Scientist: The site on this Bradyrhizobium DUF1376 domain-containing protein offers a strand edge with backbone groups to satisfy, beside helices with greasy side chains to bury. How does one minibinder manage both?

The target: MVKLPWFPIHVGDYLADTGHLSPAQHGAYMLLLLHSWKTGALADDDEQLANITRMTADEWRANRATLLRFFHKDCNEGWRSARLEHERQRAQETSQRRSLAGSKGGTKSAMNRLLKK

The starting binder: GDDDVVISMPMKRPFDDDDDTNIKIKIKMPDGDTIYVPPGDVTDEEEYKKEFAKDIDKALKKLEKLAKKGKISPEAYLLIRSILTYLKKNFN

Co-folded model of the target and the binder:
């Protein structure tokens, strides 16, 4: 069973880059990261983004420039986080290395479990 | 660094069909302790909400203690508190 890799947010570094954000903006940014994590990208749709961030439409429009600075727009009108893309690639490389090592060590054990029945 | 708090989110969704209810966070403290929010394989939505809120409160309490010990700055503690409190409200 492959354990899901966790996407880390180093809160000290994160907060140092976001010290200008209000408490509501910090929460909104975290929600954007969580949804971008689930979907790969955020839709470029103000109504959807306002819902994700728990902001009214007017609040979102007032804050979108500040919050979307942490994202870059895809050519397909979605917003992607370079931080999340980097972490996905790092997790892919780590999982591939662990899978290769586990395959050498774990293949025999898994075969034994299947065959002993 | 040494006084970092790390909030980790899963890279893959736990449930492909349920994209708004099952946020899982791992909070790594500067002393090496880790608090999972919520822990394990909570599948019941009411239990998820209770465990999420309870584990956020545990993390906040530990963060406060670490701030008093000088392990994290008071400014960092207040900002992390703001984030976790906001998340707790949105999942309660």
């Amino acid at each position: 069973m492959v354990k899901l890799p966790w996407f880390p947010i180093h809160v000290g570094d994160y907060l140092a880059d976001t010290g200008h954000l209000s408490p509501a903006q910090h929460g909104a940014y975290m929600l954007l990261l969580l949804h971008s994590w689930k979907t790969g990208a955020l839709a470029d749709d103000d109504e959807q983004l306002a819902n994700i961030t728990r902001m009214t439409a007017d609040e979102w429009r007032a804050n979108r420039a500040t919050l979307l600075r942490f994202f870059h727009k895809d050519c397909n009108e979605g917003w992607r986080s370079a931080r999340l893309e980097h972490e996905r690639q790092r997790a892919q490389e780590t999982s591939q290395r662990r899978s290769l090592a586990g395959s050498k060590g774990g293949t025999k054990s898994a075969m034994n479990r299947l065959l002993k029945k | 660094g040494d006084d970092d708090v790390v909030i980790s989110m899963p890279m893959k969704r736990p449930f492909d069909d349920d994209d708004d209810t099952n946020i899982k966070i791992k909070i790594k403290m500067p002393d090496g302790d880790t608090i999972y929010v919520p822990p394990g394989d909570v599948t019941d939505e009411e239990e998820y909400k209770k465990e999420f809120a309870k584990d956020i409160d545990k993390a906040l309490k530990k963060l406060e203690k670490l701030a008093k010990k000088g392990k994290i700055s008071p400014e960092a503690y207040l900002l992390i508190r703001s984030i976790l409190t906001y998340l707790k409200k949105n999942f309660n």

Colleague: It pairs its first strand with that edge and lays its second helix against the helices. All structures and outcomes here are computed predictions, with nothing measured.

Scientist: Take binder swaps R13→W and K26→Y. R13 has no steady contact; K26 rests on target W6.

Colleague: The modelled interface deteriorates, with no reliable placement for the mutant. Either bulky ring could be responsible.

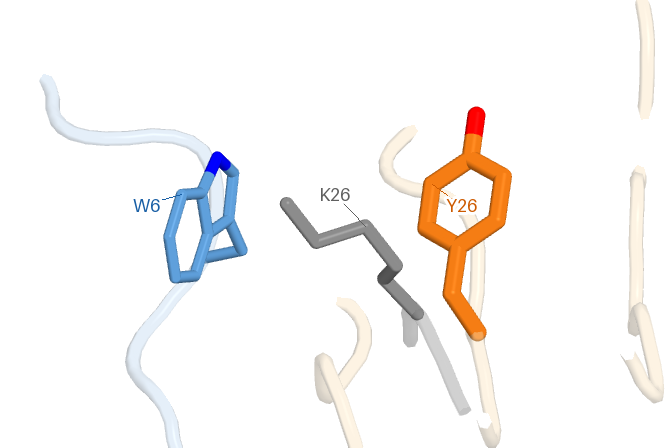
K26→Y near target W6, with old side chains gray, new ones orange and target residues blue. Throughout, dashed lines are the polar contacts of just the one model drawn; the description keeps to bonds found in a majority of the models.

Scientist: What about K12→E and I23→A? Loop residue K12 lacks a steady partner, and I23, on the second strand, meets target L34.

Colleague: The modelled interface holds level, so we keep the start. E12 forms a salt bridge with target K3, while A23 only grazes target W6. Gain and loss may cancel.

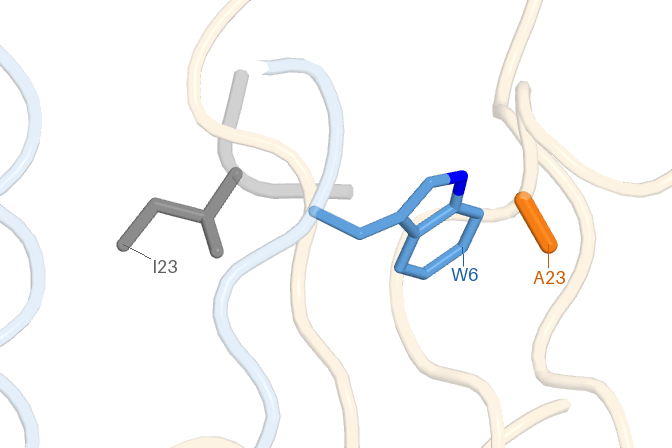
I23→A near target W6, with the old binder overlaid on the new pose.

Scientist: And K12→R with Y86→G? Helical Y86 covers target A24, G27, A28 and L31, and hydrogen-bonds to target T53's backbone.

Colleague: Little changes, and neither swap stays. R12 brushes target K38; G86 skims target P23, A24 and G27. The binder shifts and its strand pairs in a new register, perhaps offsetting the lost ring.

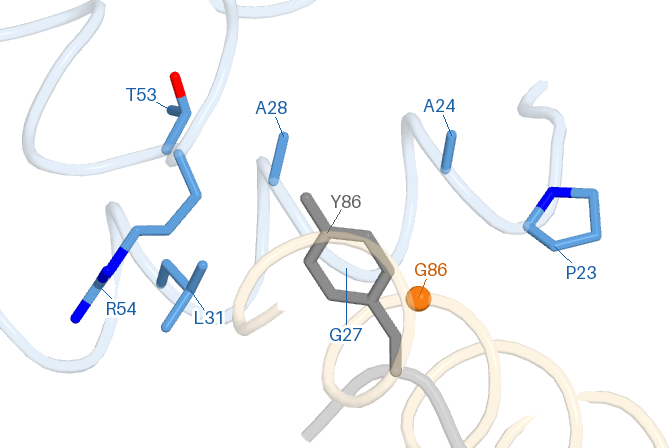
Y86→G near target A24, G27, A28, L31 and T53.

Scientist: M11→Q and I80→N? M11 pairs with target P5's backbone and touches P5 and W37; I80 meets target V11.

Colleague: The modelled interface deteriorates, leaving the pose uncertain. Polar amides probably suit these greasy contacts poorly.

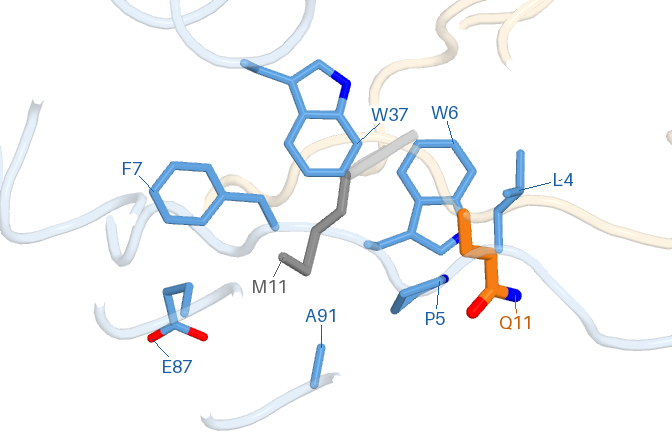
M11→Q overlaid on the earlier pose, near target P5, W6 and W37.

Scientist: Suppose I80→W comes with I83→N, where isoleucine lies against target M30.

Colleague: No dependable pose emerges, and the modelled interface deteriorates. Tryptophan may crowd the helix, or asparagine may bury unsatisfied polar groups.

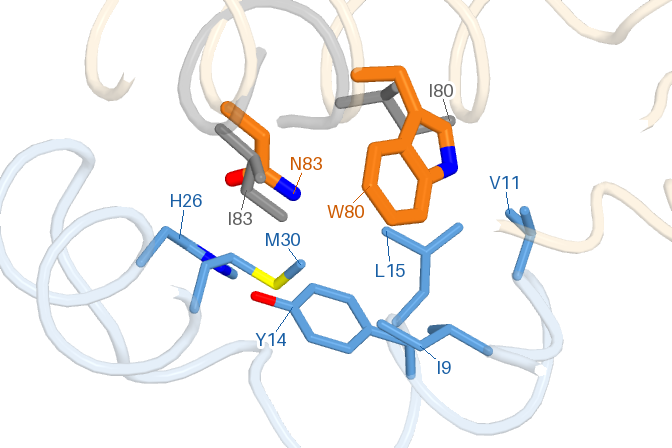
I80→W and I83→N near target V11, H26 and M30.

Scientist: How about S8→T, where serine touches target W6, plus R13→H in the loop?

Colleague: The modelled interface deteriorates, without a trustworthy pose. The contacts don't explain it, though both mutants replacing R13 share this fate.

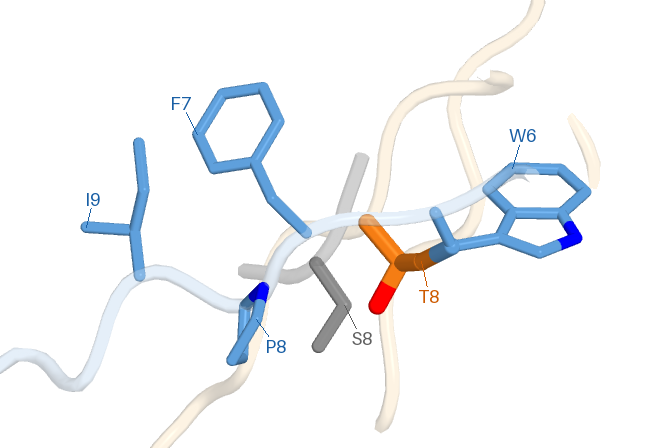
S8→T beside target W6, F7 and P8.

Scientist: K26→Q and S82→K? The old residues meet target W6 and P23, respectively.

Colleague: Here the modelled interface deteriorates, and placement is doubtful. Position 82 may lack room for lysine, or target W6 may miss K26.

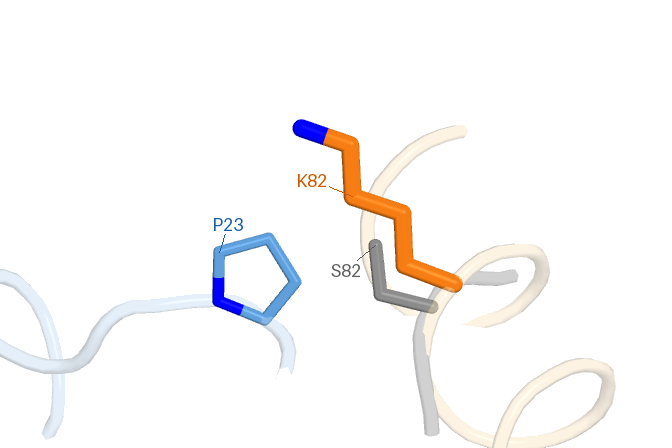
S82→K beside target P23.

Scientist: Consider V5→A and I7→V. Both old side chains touch target V11, and their backbones pair with target V11 and I9.

Colleague: The modelled interface deteriorates, with no convincing arrangement. Trimming both plausibly removes hydrophobic cover from the strand pairing.

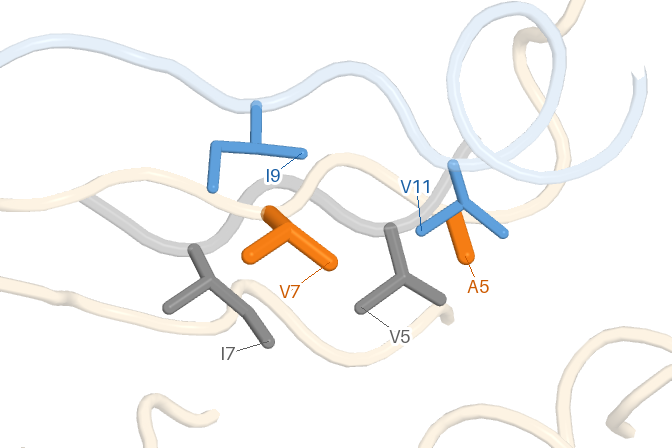
V5→A and I7→V near target I9 and V11.

Scientist: P10→K with D19→N? P10 sits against target W6, and loop residue D19 brushes target K38.

Colleague: The modelled interface improves greatly, making this the working design. K10 keeps the W6 contact, and N19 grazes target R54. Binder M11 gains target L34 and K38, while I7 moves from target V11 to I9. Replacing proline restores a backbone NH and may regularize the strand, although N19 could contribute.

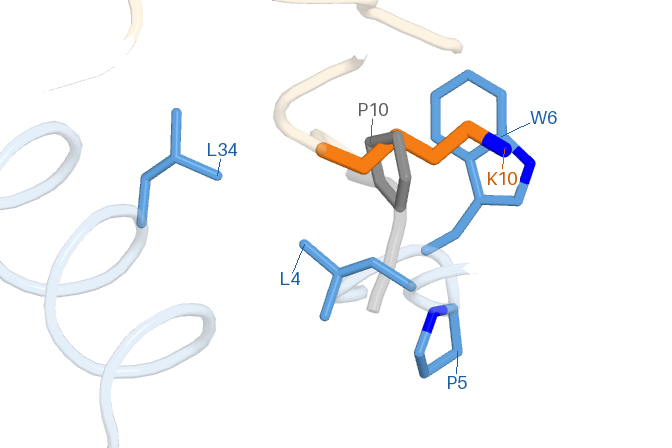
P10→K near target P5, W6 and L34, with the old binder overlaid on the new pose.

Scientist: From there, K26→F and L87→R? K26 touches target W6, and helical L87 touches target L31.

Colleague: The modelled interface deteriorates sharply. The pose shifts, F26 meets target L115 instead, and R87 scarcely reaches L31. A charge probably fits badly against that leucine, and losing K26 may add to the cost.

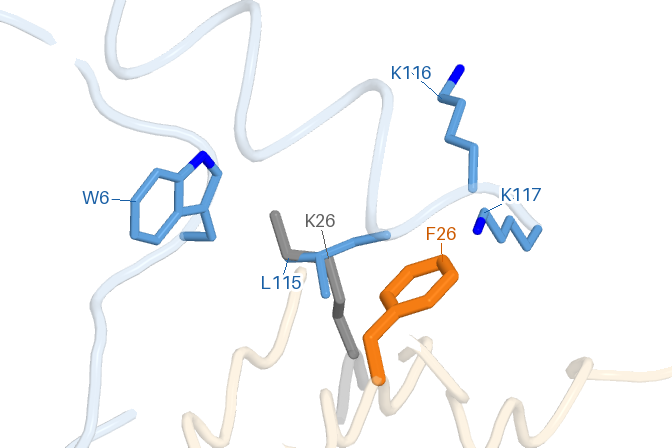
K26→F with target W6 and L115.

Scientist: V5→F and I23→Y, at the contacts with target V11 and L34?

Colleague: The modelled interface deteriorates. Yet F5 keeps valine's contacts and Y23 adds target L31. Binder L79 loses target V11, and I7 returns to it from target I9, so the rings may disturb neighboring packing.

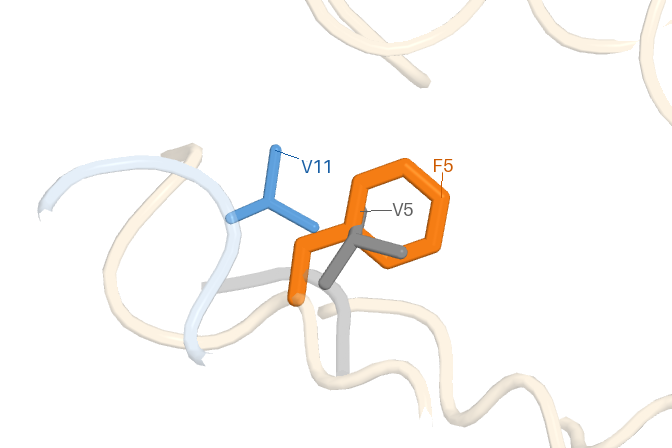
V5→F beside target V11.

Scientist: What of S8→Y and N90→K? S8 touches target W6; N90, near the helix's end, touches target R54.

Colleague: The modelled interface improves, and both swaps join the working design. Y8 spans target W6 and P8, K90 adds hydrogen bonding with R54, including its backbone, and I7 trades target I9 for V11. Broader ring packing and a polar anchor could each help.

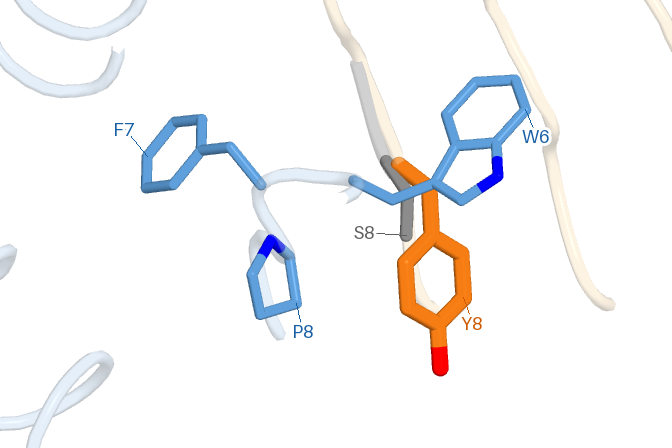
S8→Y beside target W6, F7 and P8.

Scientist: K28→R, on the second strand without a steady contact, and L87→F, against target L31?

Colleague: The modelled interface is essentially unchanged, so the working design stands. R28 finds no steady partner, while F87 touches target M30 as well as L31. Another hydrophobe seems acceptable there.

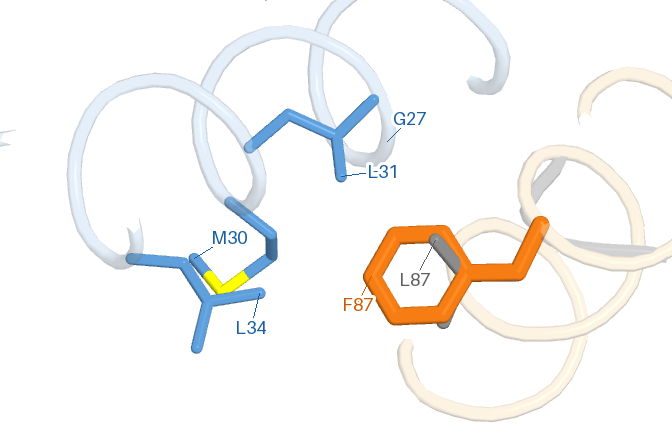
L87→F near target M30, L31 and L34.

Scientist: I83→T and Y86→W? I83 now meets target H26 and M30; Y86 still covers the target helix and bonds to target T53.

Colleague: The modelled interface deteriorates badly. T83 loses H26, W86 keeps the packing without the hydrogen bond, and binder S82 leaves target P23. Since the glycine mutant also loses Y86 and holds level, I suspect tryptophan's bulk or threonine's polarity more than the missing bond.

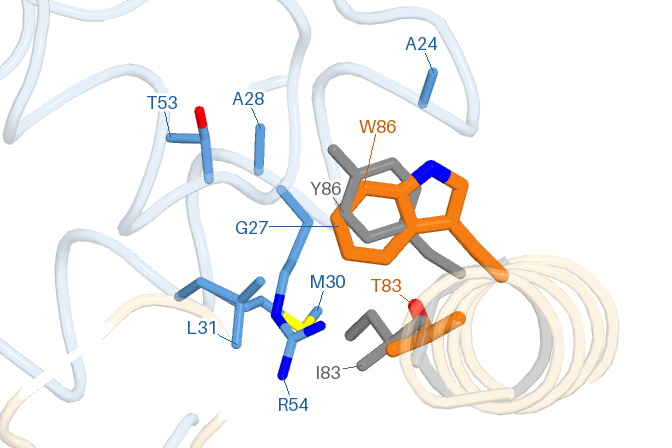
I83→T and Y86→W near target G27, M30, L31 and T53.

Scientist: L87→H and F91→I? Both old residues touch target L31, and F91 also meets target R54.

Colleague: The modelled interface deteriorates. H87 retains L31, but I91 has no steady contact and binder I83 loses target H26. Poorer hydrophobic cover over L31 is a likely cause.

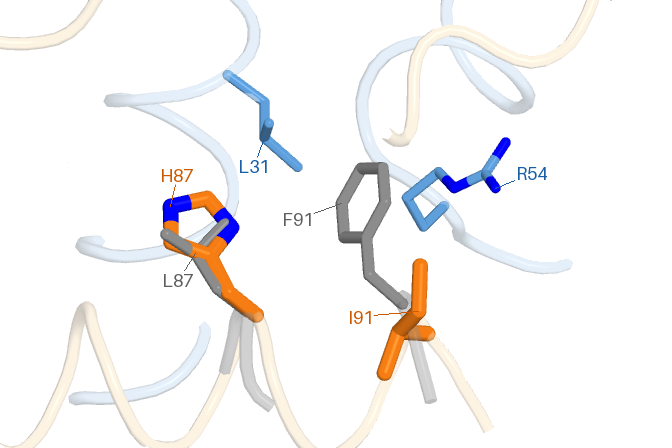
L87→H and F91→I near target L31 and R54.

Scientist: D2→N, which has no steady contact to lose, with I83→V, against target H26 and M30?

Colleague: The modelled interface stays about the same, and neither is adopted. N2 remains unengaged and V83 keeps both partners. Valine resembles threonine in shape, hinting that nonpolar character matters more here than length.

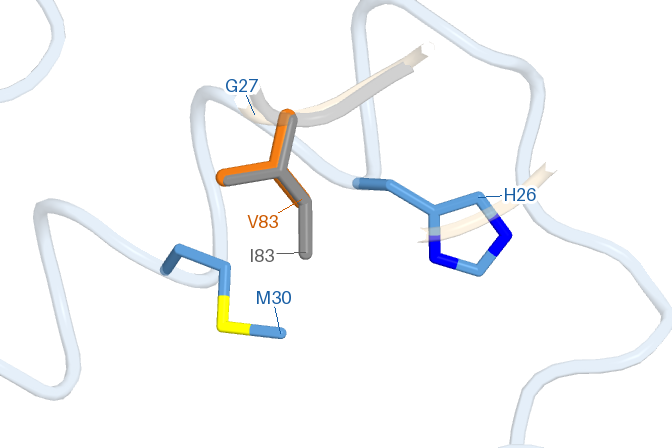
I83→V near target H26 and M30.

Scientist: Which design comes out best?

Colleague: The one carrying S8→Y, P10→K, D19→N and N90→K. Its predicted interface is confident and far better than the start's.

Its sequence: GDDDVVIYMKMKRPFDDDNDTNIKIKIKMPDGDTIYVPPGDVTDEEEYKKEFAKDIDKALKKLEKLAKKGKISPEAYLLIRSILTYLKKKFN

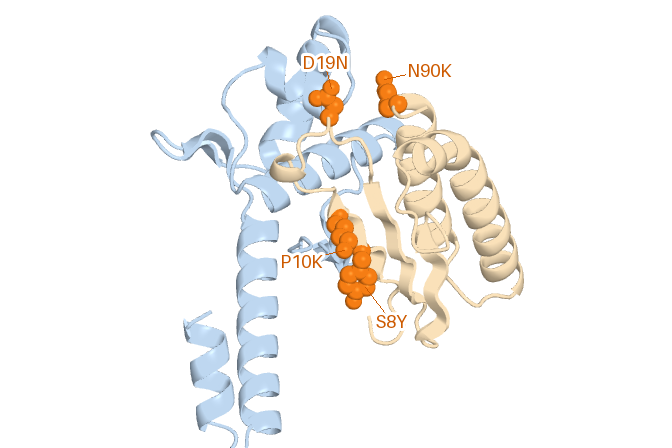
The final complex, with target pale blue, binder pale orange and changed side chains as orange spheres.

Scientist: So what does this target want?

Colleague: The predictions favor a strand whose V5, I7 and M9 pair with target V11, I9 and F7, with medium hydrophobes covering target V11, M30 and L34. Around target W6, they favor binder Y8, K10 and K26. On the binder's helix, they favor nonpolar residues at 79, 80, 83 and 87, small S82, and Y86, though a shifted pose can do without that tyrosine. Binder K90 and F91 finish the interface at target R54.

They disfavor proline at binder position 10, polar groups at 83 or 87, trimming V5 and I7 together, and added bulk at 5 and 23 together. Every mutant replacing R13 or K26 also fares worse. Because swaps come in pairs, each single-position preference remains an inference.